# Reading a helical binder's interface on a YozE SAM-like domain

The target is a YozE SAM-like domain-containing protein from an Oscillospiraceae bacterium, and the binder is a 91-residue minibinder.

Target sequence: MLNCKMSESSKMFLNENFPEFFKCKNLDEALLALDDYITMNGLDKNDNMTDFGHEAQSVYDEIYMCNE

Starting binder: SLKEKNKFLKKRIILILNYYADKYGFKDYSIEVEEDENEIPLYFYLYDEKGELIAEVDVEEGEVEFPNKELMDRYIADRLKEAIEQWKKEQ

This is the structural model for those sequences.
């Protein structure tokens, strides 16, 4: 299982919504997969970012910054 | 398919521009996409509520411009460029 630095809230978000993140072989692959997931699930039918999309993007940013 | 990849790029860029606009407190912003006849994205434009350009994405060159330098964001620019580079690898 992939191990990287993140807050407990981000870990809970990923476990609930995108646990595949932890099955990637390295962080670069995991962040790319998360980016794809956010793209597929973070916009409504009018291409407006949902609250879910905003939260998911915030998780991405935290992980990127905490592990750079 | 290539059509699905083009749609995916559009969604990814639109999402990042939405996130950027929210980050900097823009409320009634709009995003316009310029495509060729094959629905290949060429440019993305982010406008404020007054119609002034906030950000421009040039897909062919992989470049991002912020006319107001105080609102330039290197992280956002890099995210946009990376999305374009990944899409180009899939062509």
């Amino acid at each position: 299982m992939l191990n990287c630095k993140m807050s407990e809230s981000s870990k809970m978000f990923l476990n609930e919504n995108f646990p595949e993140f932890f099955k990637c072989k390295n962080l670069d692959e995991a962040l790319l997969a998360l980016d794809d997931y956010i793209t597929m699930n973070g916009l409504d039918k009018n291409d407006n970012m949902t609250d879910f999309g905003h939260e998911a993007q915030s998780v991405y940013d935290e992980i990127y910054m905490c592990n750079e | 398919s290539l059509k699905e990849k083009n749609k995916f790029l559009k969604k990814r860029i639109i999402l990042i521009l939405n996130y950027y606009a929210d980050k900097y407190g823009f409320k009634d912003y709009s995003i316009e996409v310029e495509e060729d006849e094959n629905e290949i994205p060429l440019y993305f434009y982010l406008y404020d509520e007054k119609g002034e350009l906030i950000a421009e994405v040039d897909v062919e060159e992989g470049e991002v411009e912020f006319p107001n330098k105080e609102l330039m964001d290197r992280y956002i620019a890099d995210r946009l460029k990376e999305a374009i580079e990944q899409w180009k690898k899939e062509q």

Structures and outcomes alike here are computed: each complex is a predicted model, judged by how its binding interface scores, and nothing has been measured in a laboratory.

## The site

Two binder helices lie against the target. The target offers them helical residues, including L32, D35, D36, T39, H54, Q57 and D61, and a loop running through L43, D47, N48 and M49. The surface mixes greasy patches with many acids.

In the starting model, binder helix 1 supplies F8, which packs against target D36, T39 and M40; K11, which forms a salt bridge with target D47; and L15, which sits on target I38, G42 and L43. Further along, binder N18 hydrogen-bonds to the backbone of target D47, and binder Y19 reaches target D61. Binder helix 2 adds Y75, near target D61 and Y64, and R79, which forms salt bridges with target D35 and D61.

Each variant below is compared with the parent, the best design so far. Try to answer each question before reading on.

## Helix 1 beside D35

Q: Binder R12 forms a salt bridge with target D35 and packs on target T39. After the substitution R12→Y, does predicted binding go down?

A: Yes, the prediction drops by a large margin, and the parent stays as it is. The model finds no trustworthy placement for Y12, so its contacts cannot be read. Possibly the bulky aromatic ring fits poorly where a slender, flexible arginine sat.

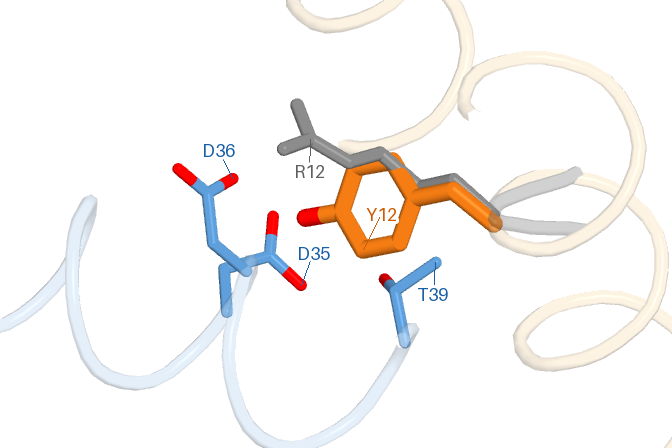
Close-up of R12→Y laid onto the earlier design's pose, with the old side chain in gray, the new one in orange and target residues D35, D36 and T39 in blue. These views use one predicted model apiece and draw its polar contacts as dashes; the discussion ignores those that don't recur across predictions.

Q: What happens to predicted binding if the same residue takes R12→H instead?

A: It is predicted to improve, and H12 joins the parent. The salt bridge gives way to a hydrogen bond with target D35, while H12 packs on both D35 and T39. Histidine's smaller polar ring probably lets it do both jobs at once. Nearby, binder L15 gains target T39, though binder K11, L15 and Y19 each give up a packing contact, with target L43, G42 and H54 respectively.

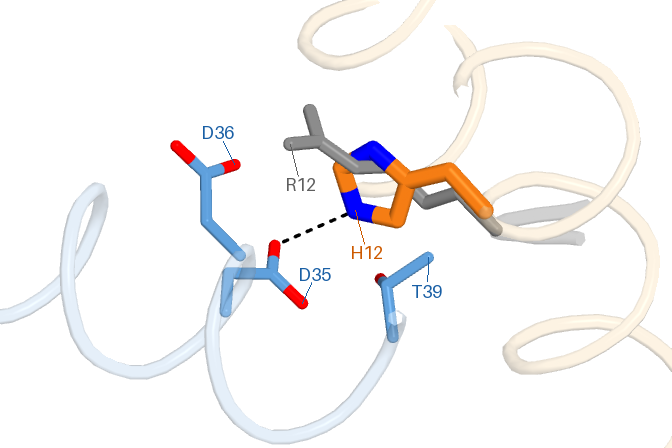
Close-up of R12→H with target residues D35, D36 and T39.

## Around L32, D35 and D47

Q: Binder E82, on helix 2, only grazes target L32. How should E82→Y rank against the parent?

A: Far below it, by prediction, so E82 stays. Y82 finds no lasting contact with the target, and binder R79 loses its salt bridge with target D61. The bulky ring may disturb its surroundings without earning a contact of its own.

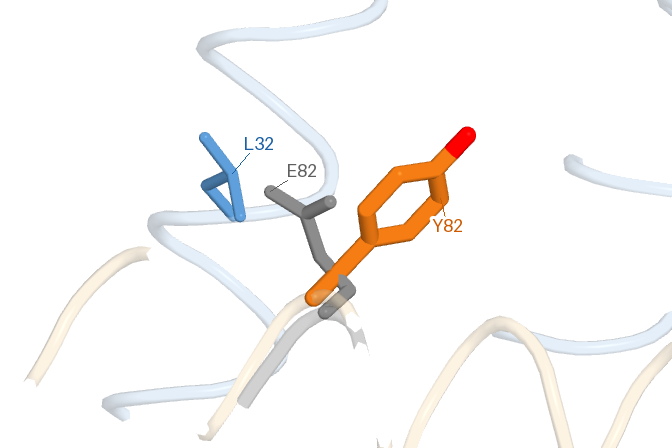
Close-up of E82→Y with target residue L32.

Q: Two substitutions arrive together on helix 1: H12→N, at the residue bonded to target D35, and I14→Y, at a residue packed on target D47. Does predicted binding go down?

A: Yes, steeply in the model, and neither is kept. Neither new side chain settles into a reliable position, so the contacts do not explain the fall. Because the two changes come together, the loss cannot be assigned to either one.

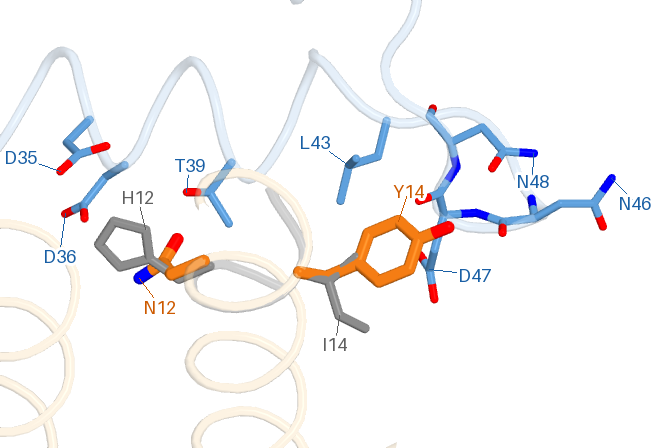
Close-up of H12→N and I14→Y laid onto the earlier design's pose, with target residues D35, D36, T39, L43, N46, D47 and N48.

Q: What happens to predicted binding with E82→R, which puts a positive charge beside this acidic target?

A: It is expected to become much weaker, and the parent is unchanged. R82 does form a salt bridge with target D28. Meanwhile, on helix 1, binder I14 loses its packing on target D47, L15 loses target Q57, and N18 loses its hydrogen bond to the backbone of D47. One new charge pair probably does not repay those losses.

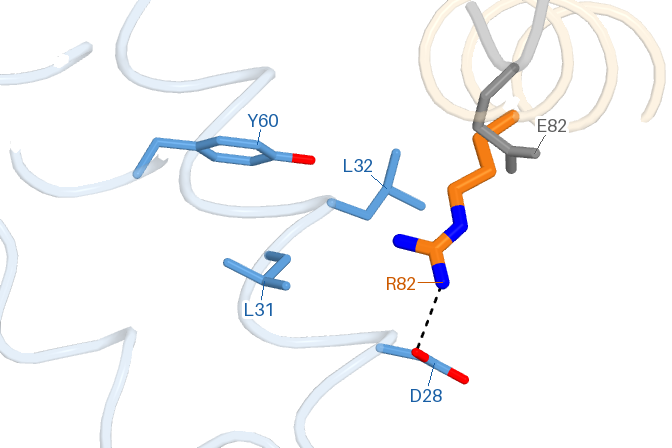
Close-up of E82→R with target residues D28, L31, L32 and Y60.

Q: How should E82→F, a greasy ring near greasy L32, rank against the parent?

A: Far below it, according to the prediction; E82 remains. F82 does pack on target L32, but binder R79 again loses its salt bridge with target D61. As with tyrosine, a large aromatic side chain seems a poor fit here, although the contacts alone do not account for so large a drop.

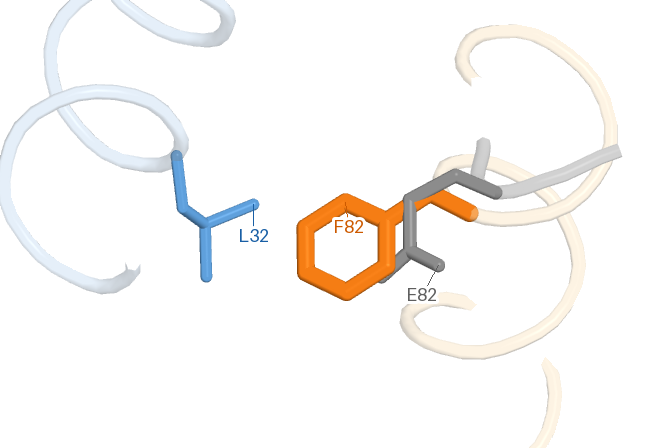
Close-up of E82→F with target residue L32.

## The L32 edge and the D47–M49 loop

Q: Binder Q86, one helical turn beyond position 82, packs on target L32. After Q86→R, does predicted binding go down?

A: No, it is predicted to go up, and R86 is carried forward. The side chain keeps its packing on target L32 and adds a salt bridge with target D36. Arginine's positive charge suits that acid, which neutral glutamine could not pair with in this way.

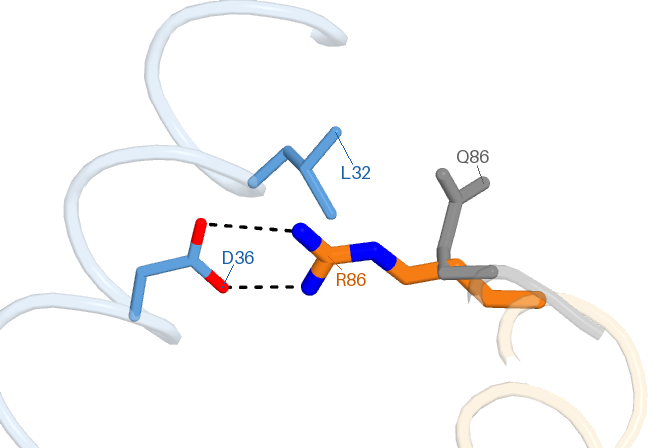
Close-up of Q86→R with target residues L32 and D36.

Q: Binder N18 hydrogen-bonds to the backbone of target D47 and packs on target M49. What happens to predicted binding with N18→Q?

A: It improves in the prediction, and Q18 enters the parent. The new side chain hydrogen-bonds to the backbone of both D47 and M49 and packs on N48 as well as M49. Glutamine carries the same polar group as asparagine on a longer chain, which likely helps it span more of the loop.

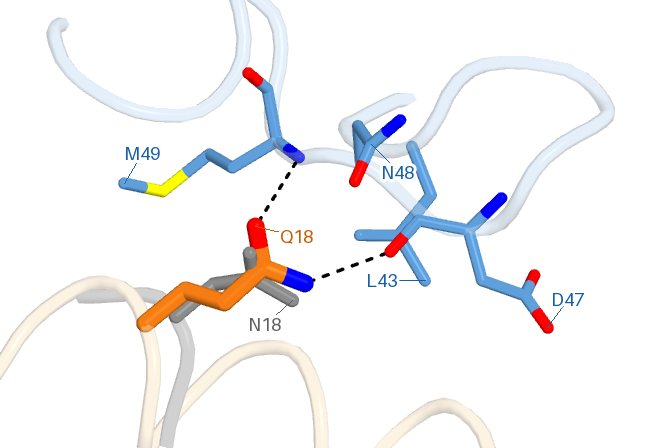
Close-up of N18→Q with target residues L43, D47, N48 and M49.

## The middle of the two helices

Q: Position 12 comes up again. How should H12→M rank against the parent?

A: Below it, by prediction, so H12 stays. M12 still packs on target T39 but loses both the hydrogen bond and the packing with target D35. Methionine is nonpolar, so it probably leaves that acid without a suitable partner.

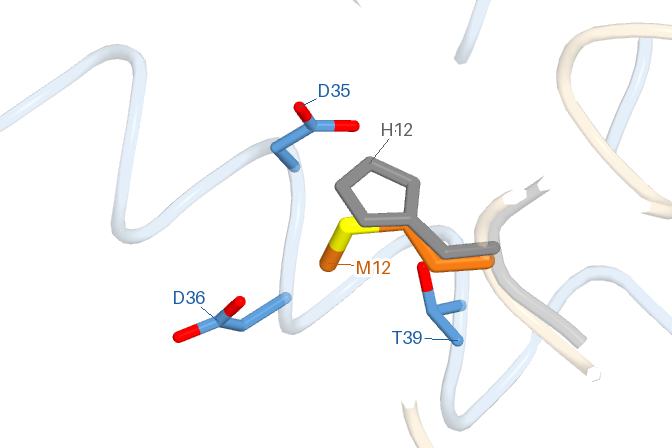
Close-up of H12→M with target residues D35, D36 and T39.

Q: Binder I16 lightly touches target Q57. After I16→E, does predicted binding go down?

A: Yes, the model predicts a large fall, and I16 is retained. E16 gains a hydrogen bond to target Q57, but its negative charge lies close to target D35, and binder H12 loses its packing on that same residue. Repulsion between like charges is the likely cost.

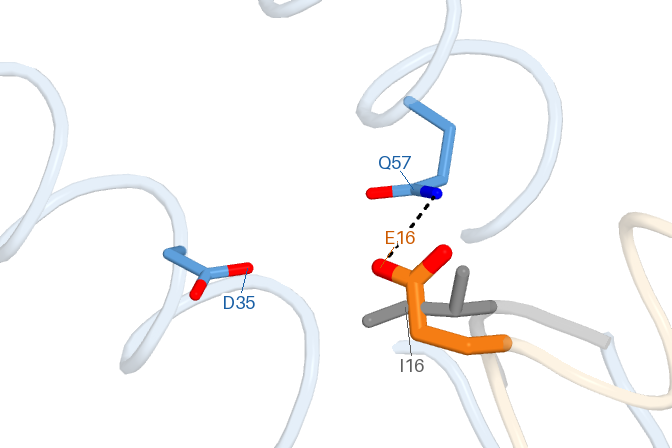
Close-up of I16→E with target residues D35 and Q57.

Q: Two more substitutions come as a pair. Binder L15 packs on target I38, T39, L43, M49 and Q57; binder R79 forms a salt bridge with target D35, hydrogen-bonds to Q57 and packs on Y60. What happens to predicted binding with L15→H and R79→E?

A: It is predicted to weaken greatly, and both changes are dropped. No dependable pose emerges for either residue. R79→E swaps a positive charge for a negative one near an acid, which is a plausible problem, but this pair cannot show how much each change contributes.

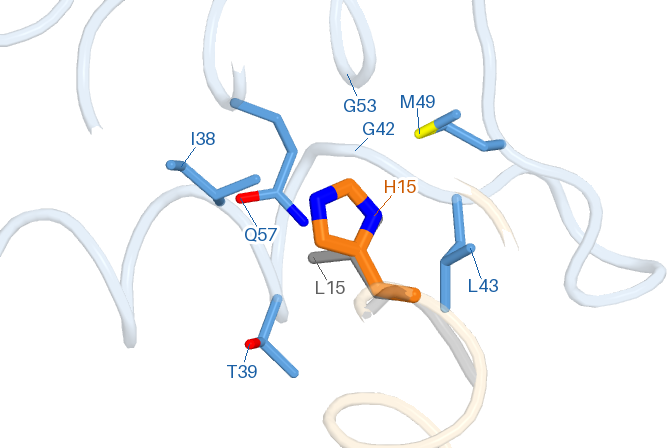
Close-up of L15→H laid onto the earlier design's pose, with target residues I38, T39, G42, L43, M49, G53 and Q57.

Q: Binder F8 packs on target D36, T39 and M40. How should F8→A rank against the parent?

A: Below it, in the prediction, and F8 stays. A8 only brushes target T39 and no longer covers D36 or M40. Alanine is probably just too small to fill the space that phenylalanine occupies.

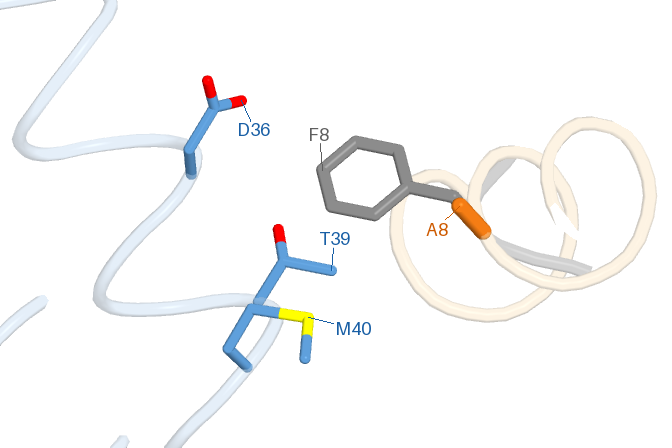
Close-up of F8→A with target residues D36, T39 and M40.

Q: Now position 79 changes alone. After R79→M, does predicted binding go down?

A: Yes, by a wide predicted margin, so R79 is kept. The model gives no reliable placement for M79. Methionine has no charge to offer target D35, which may be why a side chain of reasonable length still fails here.

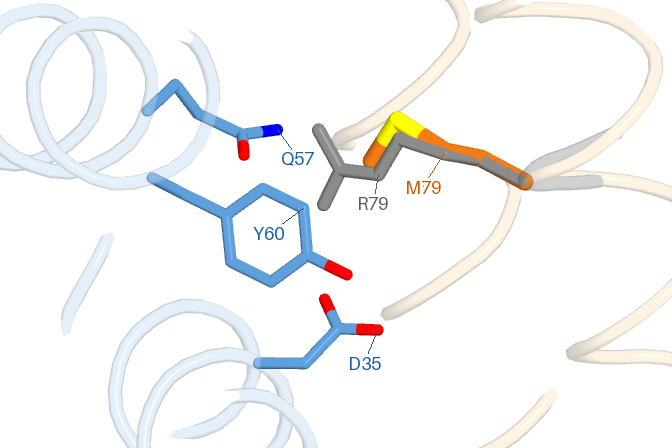
Close-up of R79→M laid onto the earlier design's pose, with target residues D35, Q57 and Y60.

Q: Position 15 also gets a variant of its own. What happens to predicted binding with L15→V?

A: Very little; it is predicted to stay about level, and the parent keeps L15. V15 still packs on target I38, L43 and M49. It loses its packing on T39 and Q57, though its own backbone now hydrogen-bonds to Q57. Both side chains are greasy and branched, so valine likely preserves enough of the contact.

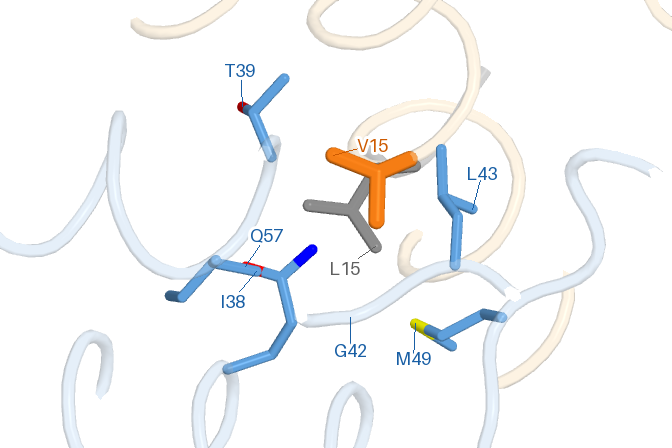
Close-up of L15→V with target residues I38, T39, G42, L43, M49 and Q57.

## The ends of helix 1 and the L32 edge

Q: Binder D22 packs on target H54, while binder E82 has no steady contact. How should the pair D22→S and E82→Q rank against the parent?

A: Above it, by prediction, and both are carried forward. S22 hydrogen-bonds to target H54 and Q82 packs on target L32, while binder Y19 loses its packing on target M49. At position 82, a neutral polar chain may suit the spot better than the aromatic or charged ones. No variant separates the pair, so the credit stays shared.

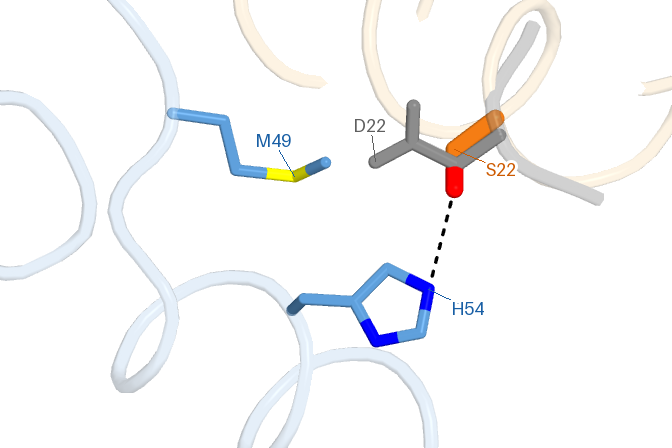
Close-up of D22→S with target residues M49 and H54.

Q: Position 8 returns. After F8→P, does predicted binding go down?

A: Yes, it is predicted to go down, and F8 remains. P8 makes only slight contact with target T39, losing D36 and M40 much as alanine did. Both replacements are smaller than phenylalanine, which probably explains the lost coverage.

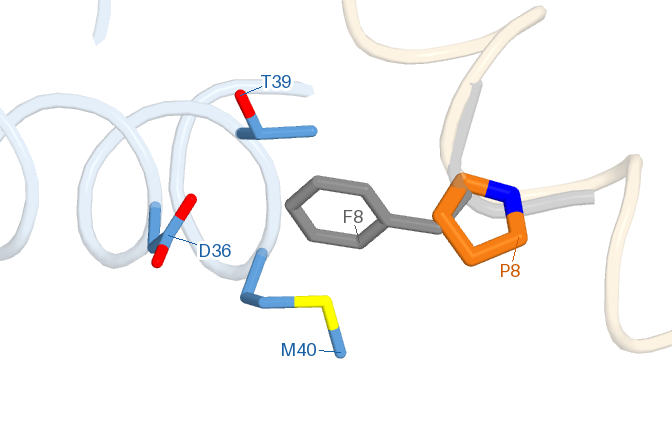
Close-up of F8→P with target residues D36, T39 and M40.

## The finished interface

The overall best design is the parent after the D22→S and E82→Q pair. It differs from the start by R12→H, N18→Q, D22→S, E82→Q and Q86→R, and it is predicted to bind far better than the starting design, with a confidently modelled interface.

Final binder: SLKEKNKFLKKHIILILQYYASKYGFKDYSIEVEEDENEIPLYFYLYDEKGELIAEVDVEEGEVEFPNKELMDRYIADRLKQAIERWKKEQ

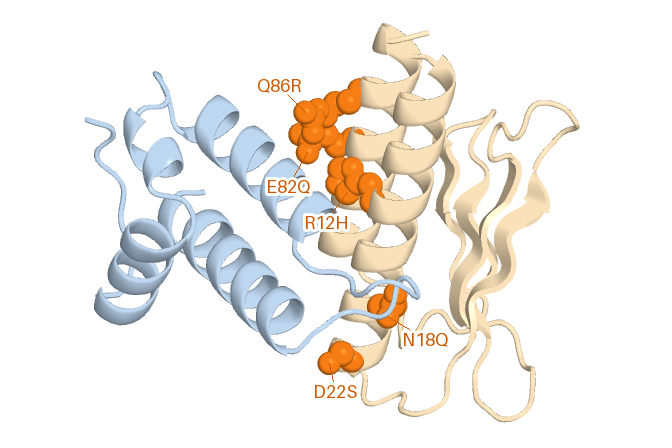
The whole final complex, with the target in pale blue, the binder in pale orange and the side chains that differ from the start shown as orange spheres.

## What this target wants from a binder

The predictions favor a binder that covers the target's greasy patches and answers its acids with positive or hydrogen-bonding side chains. On helix 1, position 8 wants a large aromatic: phenylalanine covers target D36, T39 and M40, and neither alanine nor proline replaces it. Position 12 favors histidine, which serves target D35 and T39 together; arginine ranks lower, and methionine and tyrosine also fall short. Position 15 accepts leucine or valine against target I38, L43 and M49. Position 18 favors glutamine, long enough to bond along the D47–M49 loop.

On helix 2, arginine looks important at position 79, beside target D35, and helpful at position 86, where it meets D36. Position 82 disfavors tyrosine, phenylalanine and arginine. Glutamine there, like serine at position 22, is promising but was only tested as part of a pair.

Above all, the predictions advise against placing a negative charge near target D35, as I16→E shows. They also warn that a single new contact, such as R82 with target D28, need not make a better binder if contacts elsewhere are lost. Binder K11, Y19 and Y75 keep key contacts with target D47 and D61 in the final model, but they were never varied, so their importance remains an inference.